The starting design is an 82-residue minibinder directed against a bacterial plasmid stabilization protein.

Target sequence: MKRPAYRILYTREAKKNVEKLDPSVRKLIRKAIESLSDNPEKGKPLSYELAGLRSLRTSEYRVIYRIRGRELLVIVVAVGHRREIYKKLNELLGFASRK

Starting binder sequence: NEYEREARRLAKLLPRLLEAFGKVKDGLAKARKAGDKEATARLEEALEDVIDLFAGWQLAVILLKIAMANPGKSEASADVKD

Here is the predicted structure of the unmutated complex.
Amino acid sequence: MKRPAYRILYTREAKKNVEKLDPSVRKLIRKAIESLSDNPEKGKPLSYELAGLRSLRTSEYRVIYRIRGRELLVIVVAVGHRREIYKKLNELLGFASRK
Amino acid sequence: NEYEREARRLAKLLPRLLEAFGKVKDGLAKARKAGDKEATARLEEALEDVIDLFAGWQLAVILLKIAMANPGKSEASADVKD
Repeated sequence: MKRPAYRILYTREAKKNVEKLDPSVRKLIRKAIESLSDNPEKGKPLSYELAGLRSLRTSEYRVIYRIRGRELLVIVVAVGHRREIYKKLNELLGFASRK
Repeated sequence: NEYEREARRLAKLLPRLLEAFGKVKDGLAKARKAGDKEATARLEEALEDVIDLFAGWQLAVILLKIAMANPGKSEASADVKD
């Protein structure tokens, strides 16, 4: 049985993230995000206090999104580069270790 | 206050994320040095999980800051394009 298609919405922050990407990367990221319309559960669910969010891994990027199942919506809330996320984690870990 | 509770929840999550990140990094360095391919693969996936969680944590902090700056309008910010 075919699953209903979800409408894809972007928050203002997510649009800013996508607009900063190089055009070729932007195209790939949009294509990956659009695949969520037919398969909204493709991304891995987040745990702990972040339950309800999912992370779609595509290329070197992470797309953070939420499913609004009753409204058949996927809301893309952030797009980030894995390297920048990792770099920030290292910075915070180094700070926490010194304190 | 609902915002203060959320801020405390997020603040408590960060040290747990950093601890997990440090343990995964240390374990991965050890597993790679030992040539333990099974442990390396497990720890590489754990690293990706921590990266995902931190990305979500950063977003939650951003959304909380926006909600605190615009009380009563926090859910109206979804911008429909593309």

All structures and outcomes described here reflect a prediction model's view of the interface, and none is a laboratory measurement.

The binder meets the target mainly through two helices. On helix 1, Arg9, Leu13 and Arg16 face the target loop around Glu49, while Leu18 and Phe21 lie against the target's C-terminal helix. Helix 2 presents Glu45, Glu48, Asp49 and Asp52 to a basic patch formed by target Lys44, Arg57, Arg62 and Arg82. Its nonpolar residues, including Ile51, Phe54, Ala55 and Leu59, cover parts of the target's C-terminal helix and strands. The binder ends in a loop, where Asp82 pairs with target Arg30.

## Mutant 1: V80L

With V80L, the binder is expected to bind about as tightly as the parent sequence (the best design so far, here the starting one). In the binder's terminal loop, Val80 only grazes target Tyr10, whereas the longer leucine rests against Tyr10 and Lys15. Binder Arg16 meanwhile loses contact with target Tyr48. The substitution is not kept.

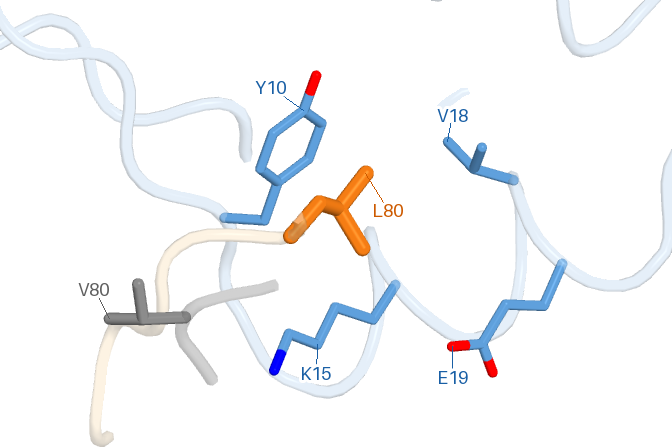
V80L, with the old binder overlaid on the new pose, shows the old side chain in gray, the new one in orange, and target Tyr10, Lys15, Val18 and Glu19 in blue. Here and below, any dashes link polar atoms that lie close in one sampled model; the text goes by what most predictions agree on, which may be fewer bonds.

## Mutant 2: L13K + I51M

The binder with L13K + I51M is a far weaker predicted hit than the parent sequence. On helix 1, Leu13 nestles against target Tyr48, Glu49 and Leu50, but lysine finds no stable partner there. Salt bridges from binder Arg16 and Asp82 also disappear. On helix 2, Met51 keeps the target neighbors of isoleucine. The contacts suggest that losing the nonpolar side chain at position 13 is the problem, although this pair alone cannot establish it.

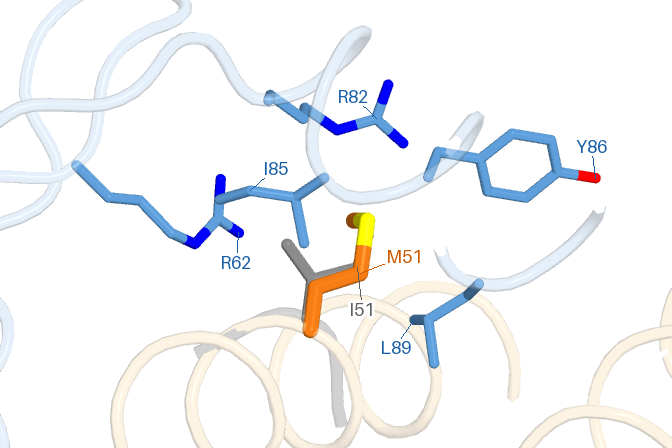
I51M is shown with target Arg82, Ile85 and Tyr86.

## Mutant 3: D49E

Per the model, D49E probably does not alter affinity for the target. Asp49 on binder helix 2 forms salt bridges with target Lys44 and Arg57, while the longer glutamate only brushes Arg57. Some packing against target Leu46 and Tyr48 is lost too. These bridges appear dispensable, at least while the negative charge remains. The parent sequence is unchanged.

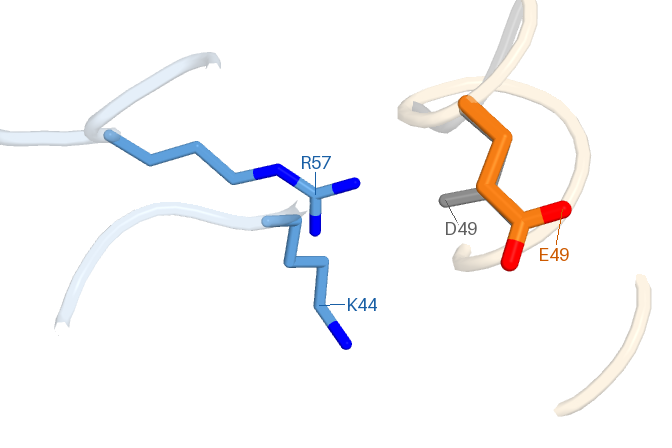
D49E is shown beside target Lys44 and Arg57.

## Mutant 4: L18M + E75I

With L18M + E75I, the binder is expected to bind less tightly. Met18 on helix 1 retains leucine's contacts with target Leu92 and Leu93 and adds Leu89. Binder loop position 75 has no persistent contact as either glutamate or isoleucine. The contacts do not explain the decline, and neither substitution is kept.

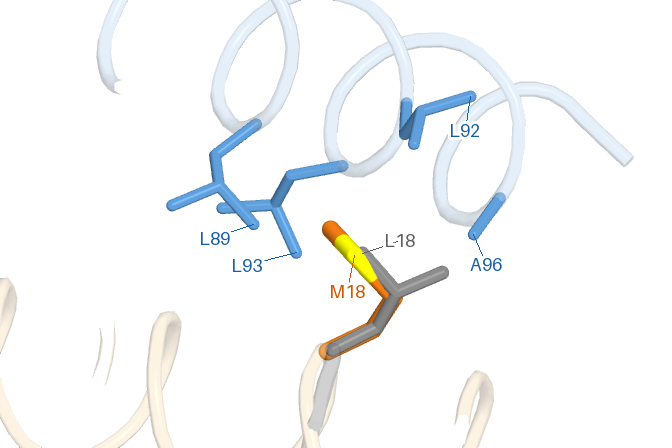
L18M is shown among target Leu89, Leu92, Leu93 and Ala96.

## Mutant 5: L17I + D79M

The binder with L17I + D79M is a stronger predicted hit than the parent sequence. In the terminal loop, Asp79 only skims target Tyr10 and Lys15, whereas methionine settles against Leu9, Tyr10, Thr11 and Ile75. On helix 1, Ile17 makes a marginal contact with target Leu89 that leucine lacks. Binder Glu75 gains a salt bridge to target Arg66 and a contact with Ile75, and binder Leu53 trades target Leu46 and Ser47 for Leu50.

A flexible nonpolar side chain at position 79 plausibly fastens the loop to this largely hydrophobic strand surface, but neither substitution is tested alone. Both are carried forward in the new parent sequence.

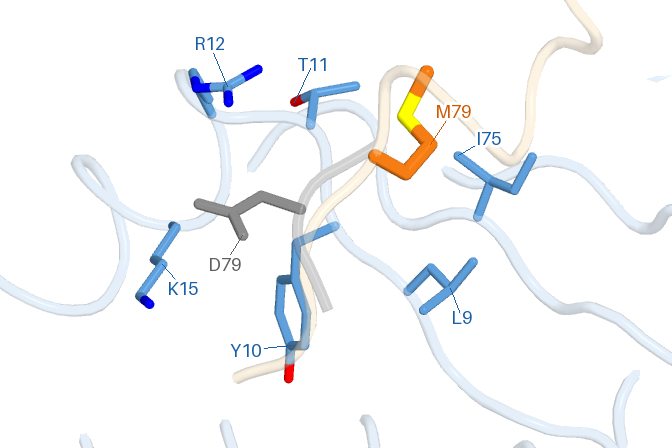
D79M is shown with target Leu9, Tyr10, Thr11, Lys15 and Ile75.

## Mutant 6: D82N

Per the model, D82N probably leaves affinity as it is. The binder's last residue stays against target Tyr10, and its salt bridge with Arg30 becomes a hydrogen bond. A neutral amide seems an adequate partner for this arginine, but it offers no advantage and is not adopted.

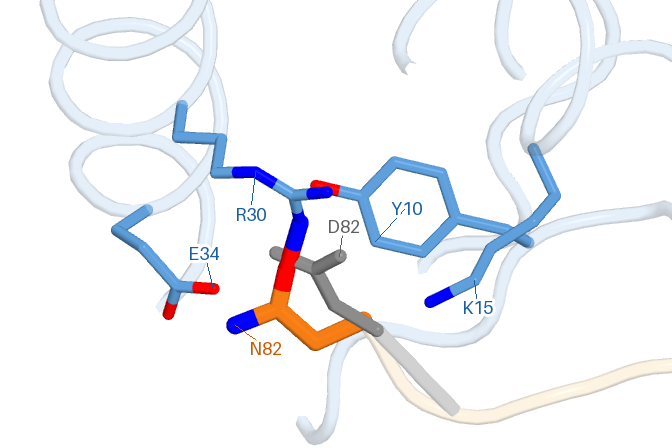
D82N is shown near target Tyr10, Lys15, Arg30 and Glu34.

## Mutant 7: F21W + A55E

With F21W + A55E, the binder is expected to bind much less tightly. Trp21 on helix 1 keeps phenylalanine's contacts and adds a hydrogen bond to target Asn90. Glu55 on helix 2 remains against target Ile64 and Ile85 and bonds to the Gly80 backbone. However, binder Leu47 and Ile51 lose target Tyr86, and binder Leu18 loses target Leu93. Placing a charge between isoleucines may be costly, or the larger ring may disturb neighboring packing; the two effects cannot be separated.

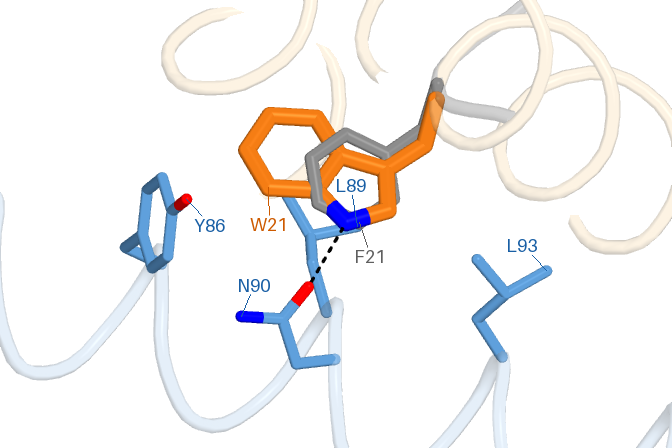
F21W is shown with target Tyr86, Leu89, Asn90 and Leu93.

## Mutant 8: A76K

The binder with A76K is predicted to be comparable to the parent sequence, which stays in place. Ala76 in the terminal loop lies just within reach of target Leu9 and Leu73, and lysine makes no lasting contact. Although binder Leu18 and Glu75 each lose some packing, position 76 itself appears to contribute little.

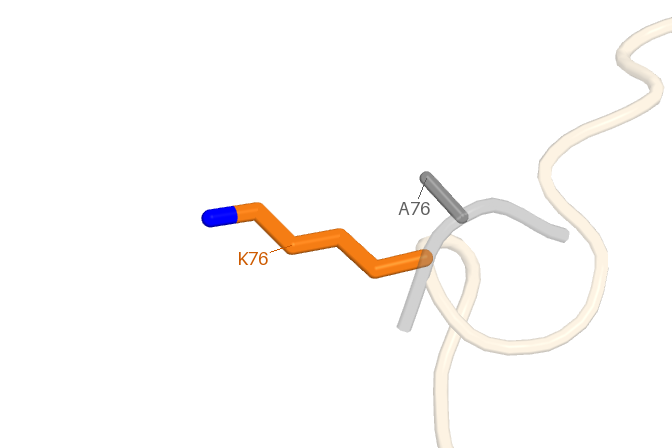
A76K is shown with the old binder overlaid on the new pose and no target residue near enough to draw.

## Mutant 9: D52M + L63M

Per the model, D52M + L63M probably lowers affinity sharply. Asp52 on binder helix 2 hydrogen-bonds to target Ser55 and forms salt bridges with Arg57 and Arg62. Methionine lies against Ser55, Arg62 and Ile64 but makes none of those polar interactions, and target Arg57 exchanges binder Asp49 for Glu48. Farther along the helix, Met63 holds target Val77 more loosely than leucine does. The missing carboxylate is the likelier cause, though L63M may contribute.

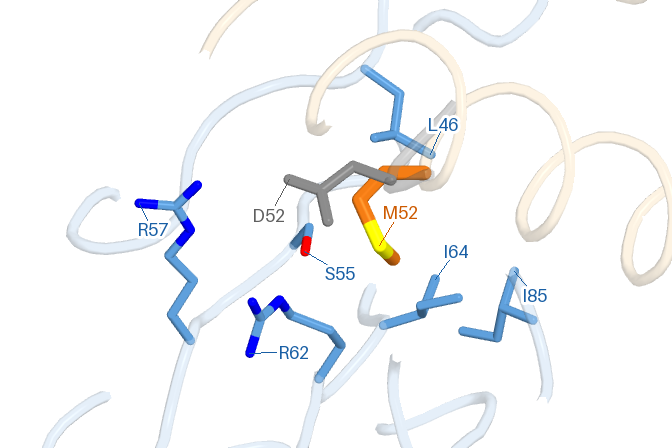
D52M is shown with target Ser55, Arg57, Arg62 and Ile64.

## Mutant 10: I51M

With I51M alone, the binder is expected to bind about as tightly as the parent sequence. Methionine stays against target Ile85 and Tyr86 but gives up Arg82, and binder Ala55 loses target Ile85. The substitution is not kept. Its neutrality points to L13K as the main liability in mutant 2, with the caveat that the parent sequence has since changed.

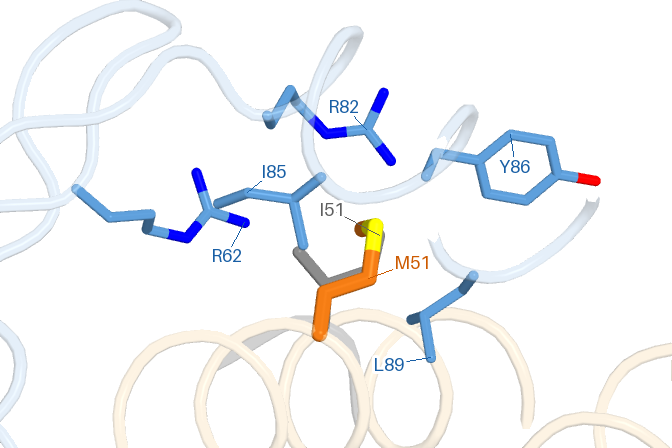
I51M is shown among target Arg62, Arg82, Ile85, Tyr86 and Leu89.

## Mutant 11: E45D

The binder with E45D is a comparable hit to the parent sequence in the prediction. Glu45 on helix 2 reaches target Lys44 and Arg57, and the shorter aspartate loses these salt bridges. Binder Asp49 pairs with the same residues, which may make the loss affordable. Glu45 is retained.

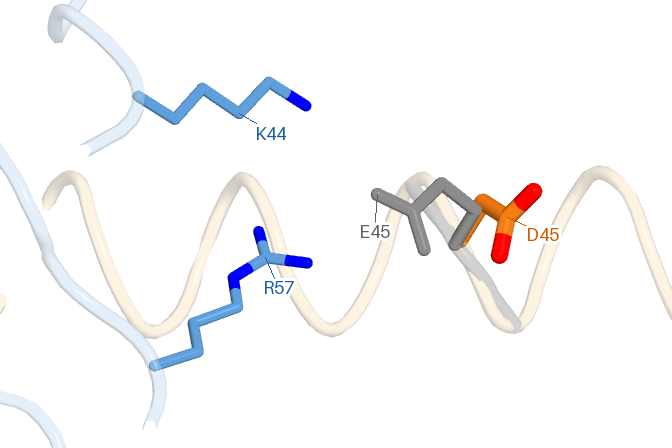
E45D is shown beside target Lys44 and Arg57.

## Mutant 12: D52N

Per the model, D52N probably lowers affinity for the target. Asparagine is close to aspartate in shape and hydrogen-bonds to target Ser55 and Arg62, but it cannot form salt bridges. Binder Glu45 also loses its bridges to target Lys44 and Arg57, and binder Asp49 its bridge to Arg57. Because size hardly changes, the result suggests that the charge at position 52 matters and helps organize the surrounding network.

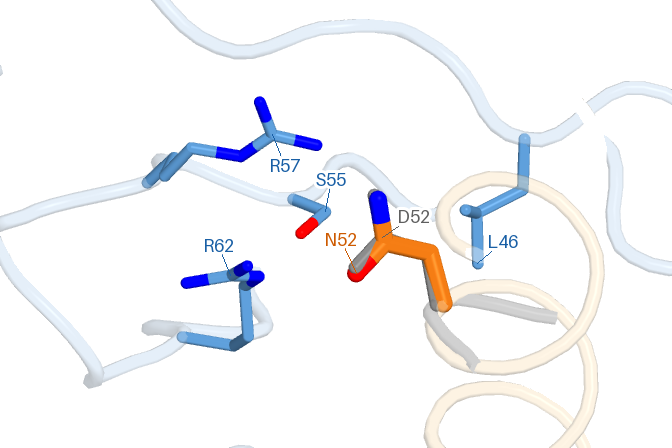
D52N is shown with target Leu46, Ser55, Arg57 and Arg62.

## Mutant 13: D52H

With D52H, the binder is expected to bind far less tightly. The model cannot place this mutant reliably on the target, so its contacts cannot be described. A bulkier, mostly neutral ring is presumably a poor replacement for a small carboxylate among target Ser55, Arg57 and Arg62, in keeping with the other substitutions here.

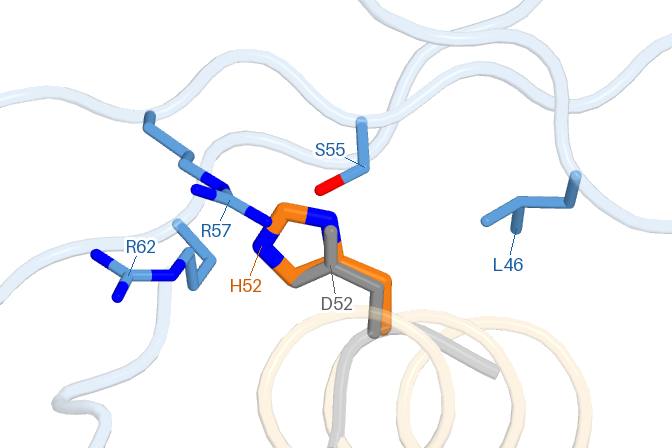
D52H is shown near target Leu46, Ser55, Arg57 and Arg62.

## Mutant 14: L47F

The binder with L47F is a weaker predicted hit than the parent sequence. At this helix 2 position, both leucine and phenylalanine lean on target Tyr86, so the contacts leave the result unexplained. The larger, rigid ring may simply fit less well.

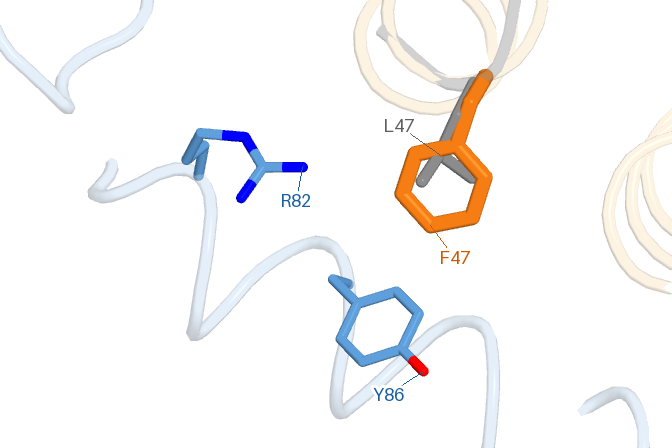
L47F is shown beside target Arg82 and Tyr86.

## Mutant 15: L59A

Per the model, L59A probably boosts affinity by a large margin. Leu59 on binder helix 2 lies against the target's strands at Ile64, Val77 and Ala78. Alanine keeps Ile64 and Val77 and gives up Ala78, while binder Ile62 gains contact with target Val77 and binder Glu75 gains packing against target Arg66. One reading is that leucine is too bulky here, and that a methyl group lets the helix seat more closely. L59A joins L17I + D79M in the parent sequence.

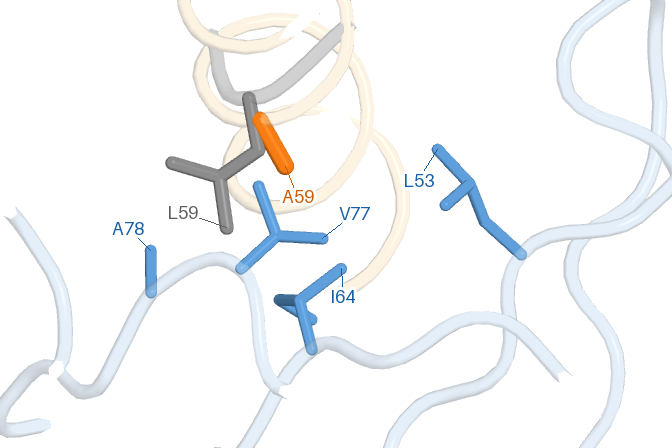
L59A is shown with target Leu53, Ile64, Val77 and Ala78.

## Mutant 16: A55I

With A55I, the binder is expected to bind about as tightly as the new parent sequence. Isoleucine keeps alanine's contacts with target Ile64 and Ile85 and extends to Arg62 and Ala78. There seems to be room for a larger nonpolar group, but filling it brings no predicted benefit, and Ala55 stays.

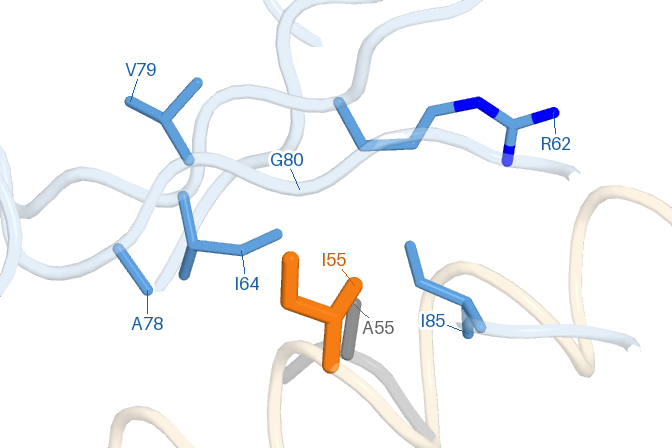
A55I is shown among target Arg62, Ile64, Ala78 and Ile85.

## Mutant 17: L13M + A55Y

The binder with L13M + A55Y is again a comparable predicted hit, and the pair is not adopted. Met13 preserves leucine's contacts with target Glu49 and Leu50, unlike the earlier lysine. Tyr55 reaches beyond alanine's partners to target Arg62 and Ala78 and hydrogen-bonds to the backbone of Val79 and Gly80, while binder Glu75 loses its packing against target Arg66. Tolerance of tyrosine suggests that any penalty from Glu55 in mutant 7 reflects charge more than size, although that mutant still carries Leu59.

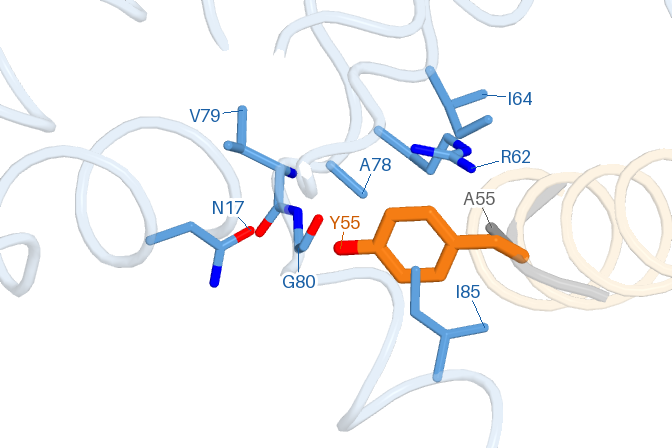
A55Y is shown with target Arg62, Ile64, Ala78, Val79, Gly80 and Ile85.

## Mutant 18: L53K + D82Q

Per the model, L53K + D82Q probably has little effect on affinity. On helix 2, position 53 trades a nonpolar contact with target Leu50 for a salt bridge with Glu49. At the binder's terminus, glutamine loses the bridge to target Arg30 and only skims Tyr10, Lys15 and Arg30. The substitutions may each be neutral or may offset one another, and neither is kept.

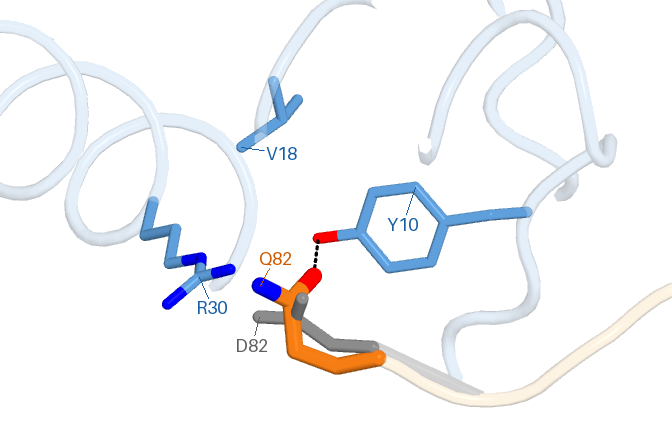
D82Q is shown near target Tyr10, Val18 and Arg30.

## Mutant 19: F54L + L63P

With F54L + L63P, both on helix 2, the binder is expected to bind less tightly. Leu54 meets target Ile85, Lys88, Leu89 and Leu92, as phenylalanine does, but Pro63 loses leucine's contact with Val77. Binder Ala59 and Ile62 also release target Val77, and binder Ile66 leaves target Thr11. New contacts with target Tyr48 and Leu89 do not compensate. Proline lacks the backbone hydrogen-bond donor that a helix needs and may distort this segment, though a cost from F54L cannot be excluded.

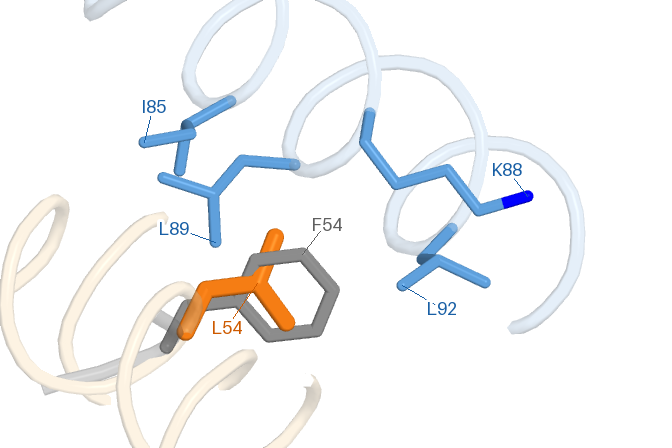
F54L is shown with target Ile85, Lys88, Leu89 and Leu92.

## Final design and target preferences

The best design of the series carries L17I + L59A + D79M. It is predicted to bind far better than the starting design, and its interface is modelled with confidence.

Final binder sequence: NEYEREARRLAKLLPRILEAFGKVKDGLAKARKAGDKEATARLEEALEDVIDLFAGWQAAVILLKIAMANPGKSEASAMVKD

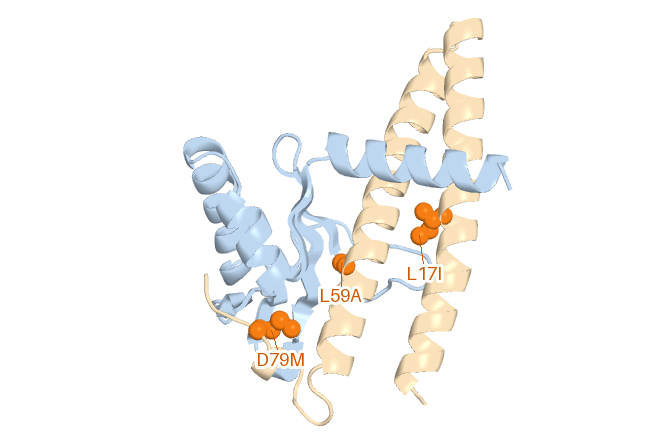
The whole final complex is shown with the target in pale blue, the binder in pale orange, and the side chains that differ from the start as orange spheres.

The predictions favor aspartate at binder position 52, facing target Ser55, Arg57 and Arg62. Every mutant that replaces it fares worse, whereas the salt bridges from binder positions 45, 49 and 82 are more forgiving. They also favor a small side chain, alanine, at position 59 against target Ile64 and Val77. Methionine at position 79, lying along the target's strands, is favored in combination with Ile17.

The rest of the modelled interface is largely nonpolar. Binder Leu18, Phe21, Leu47, Ile51 and Phe54 cover the target's C-terminal helix, Ile62 and Leu63 meet target Val77, and leucine or methionine at position 13 covers the loop around target Glu49. Position 55 accepts larger uncharged residues alongside Ala59, without benefit.

The predictions argue against removing the charge at position 52 or placing phenylalanine at 47. Less directly, because they appear only in paired substitutions, lysine at 13, glutamate at 55 with tryptophan at 21, methionine at 18 with isoleucine at 75, and proline at 63 are also disfavored. Additional contacts alone are a poor guide for this target, which in these models responds more to well-placed charge and close fit.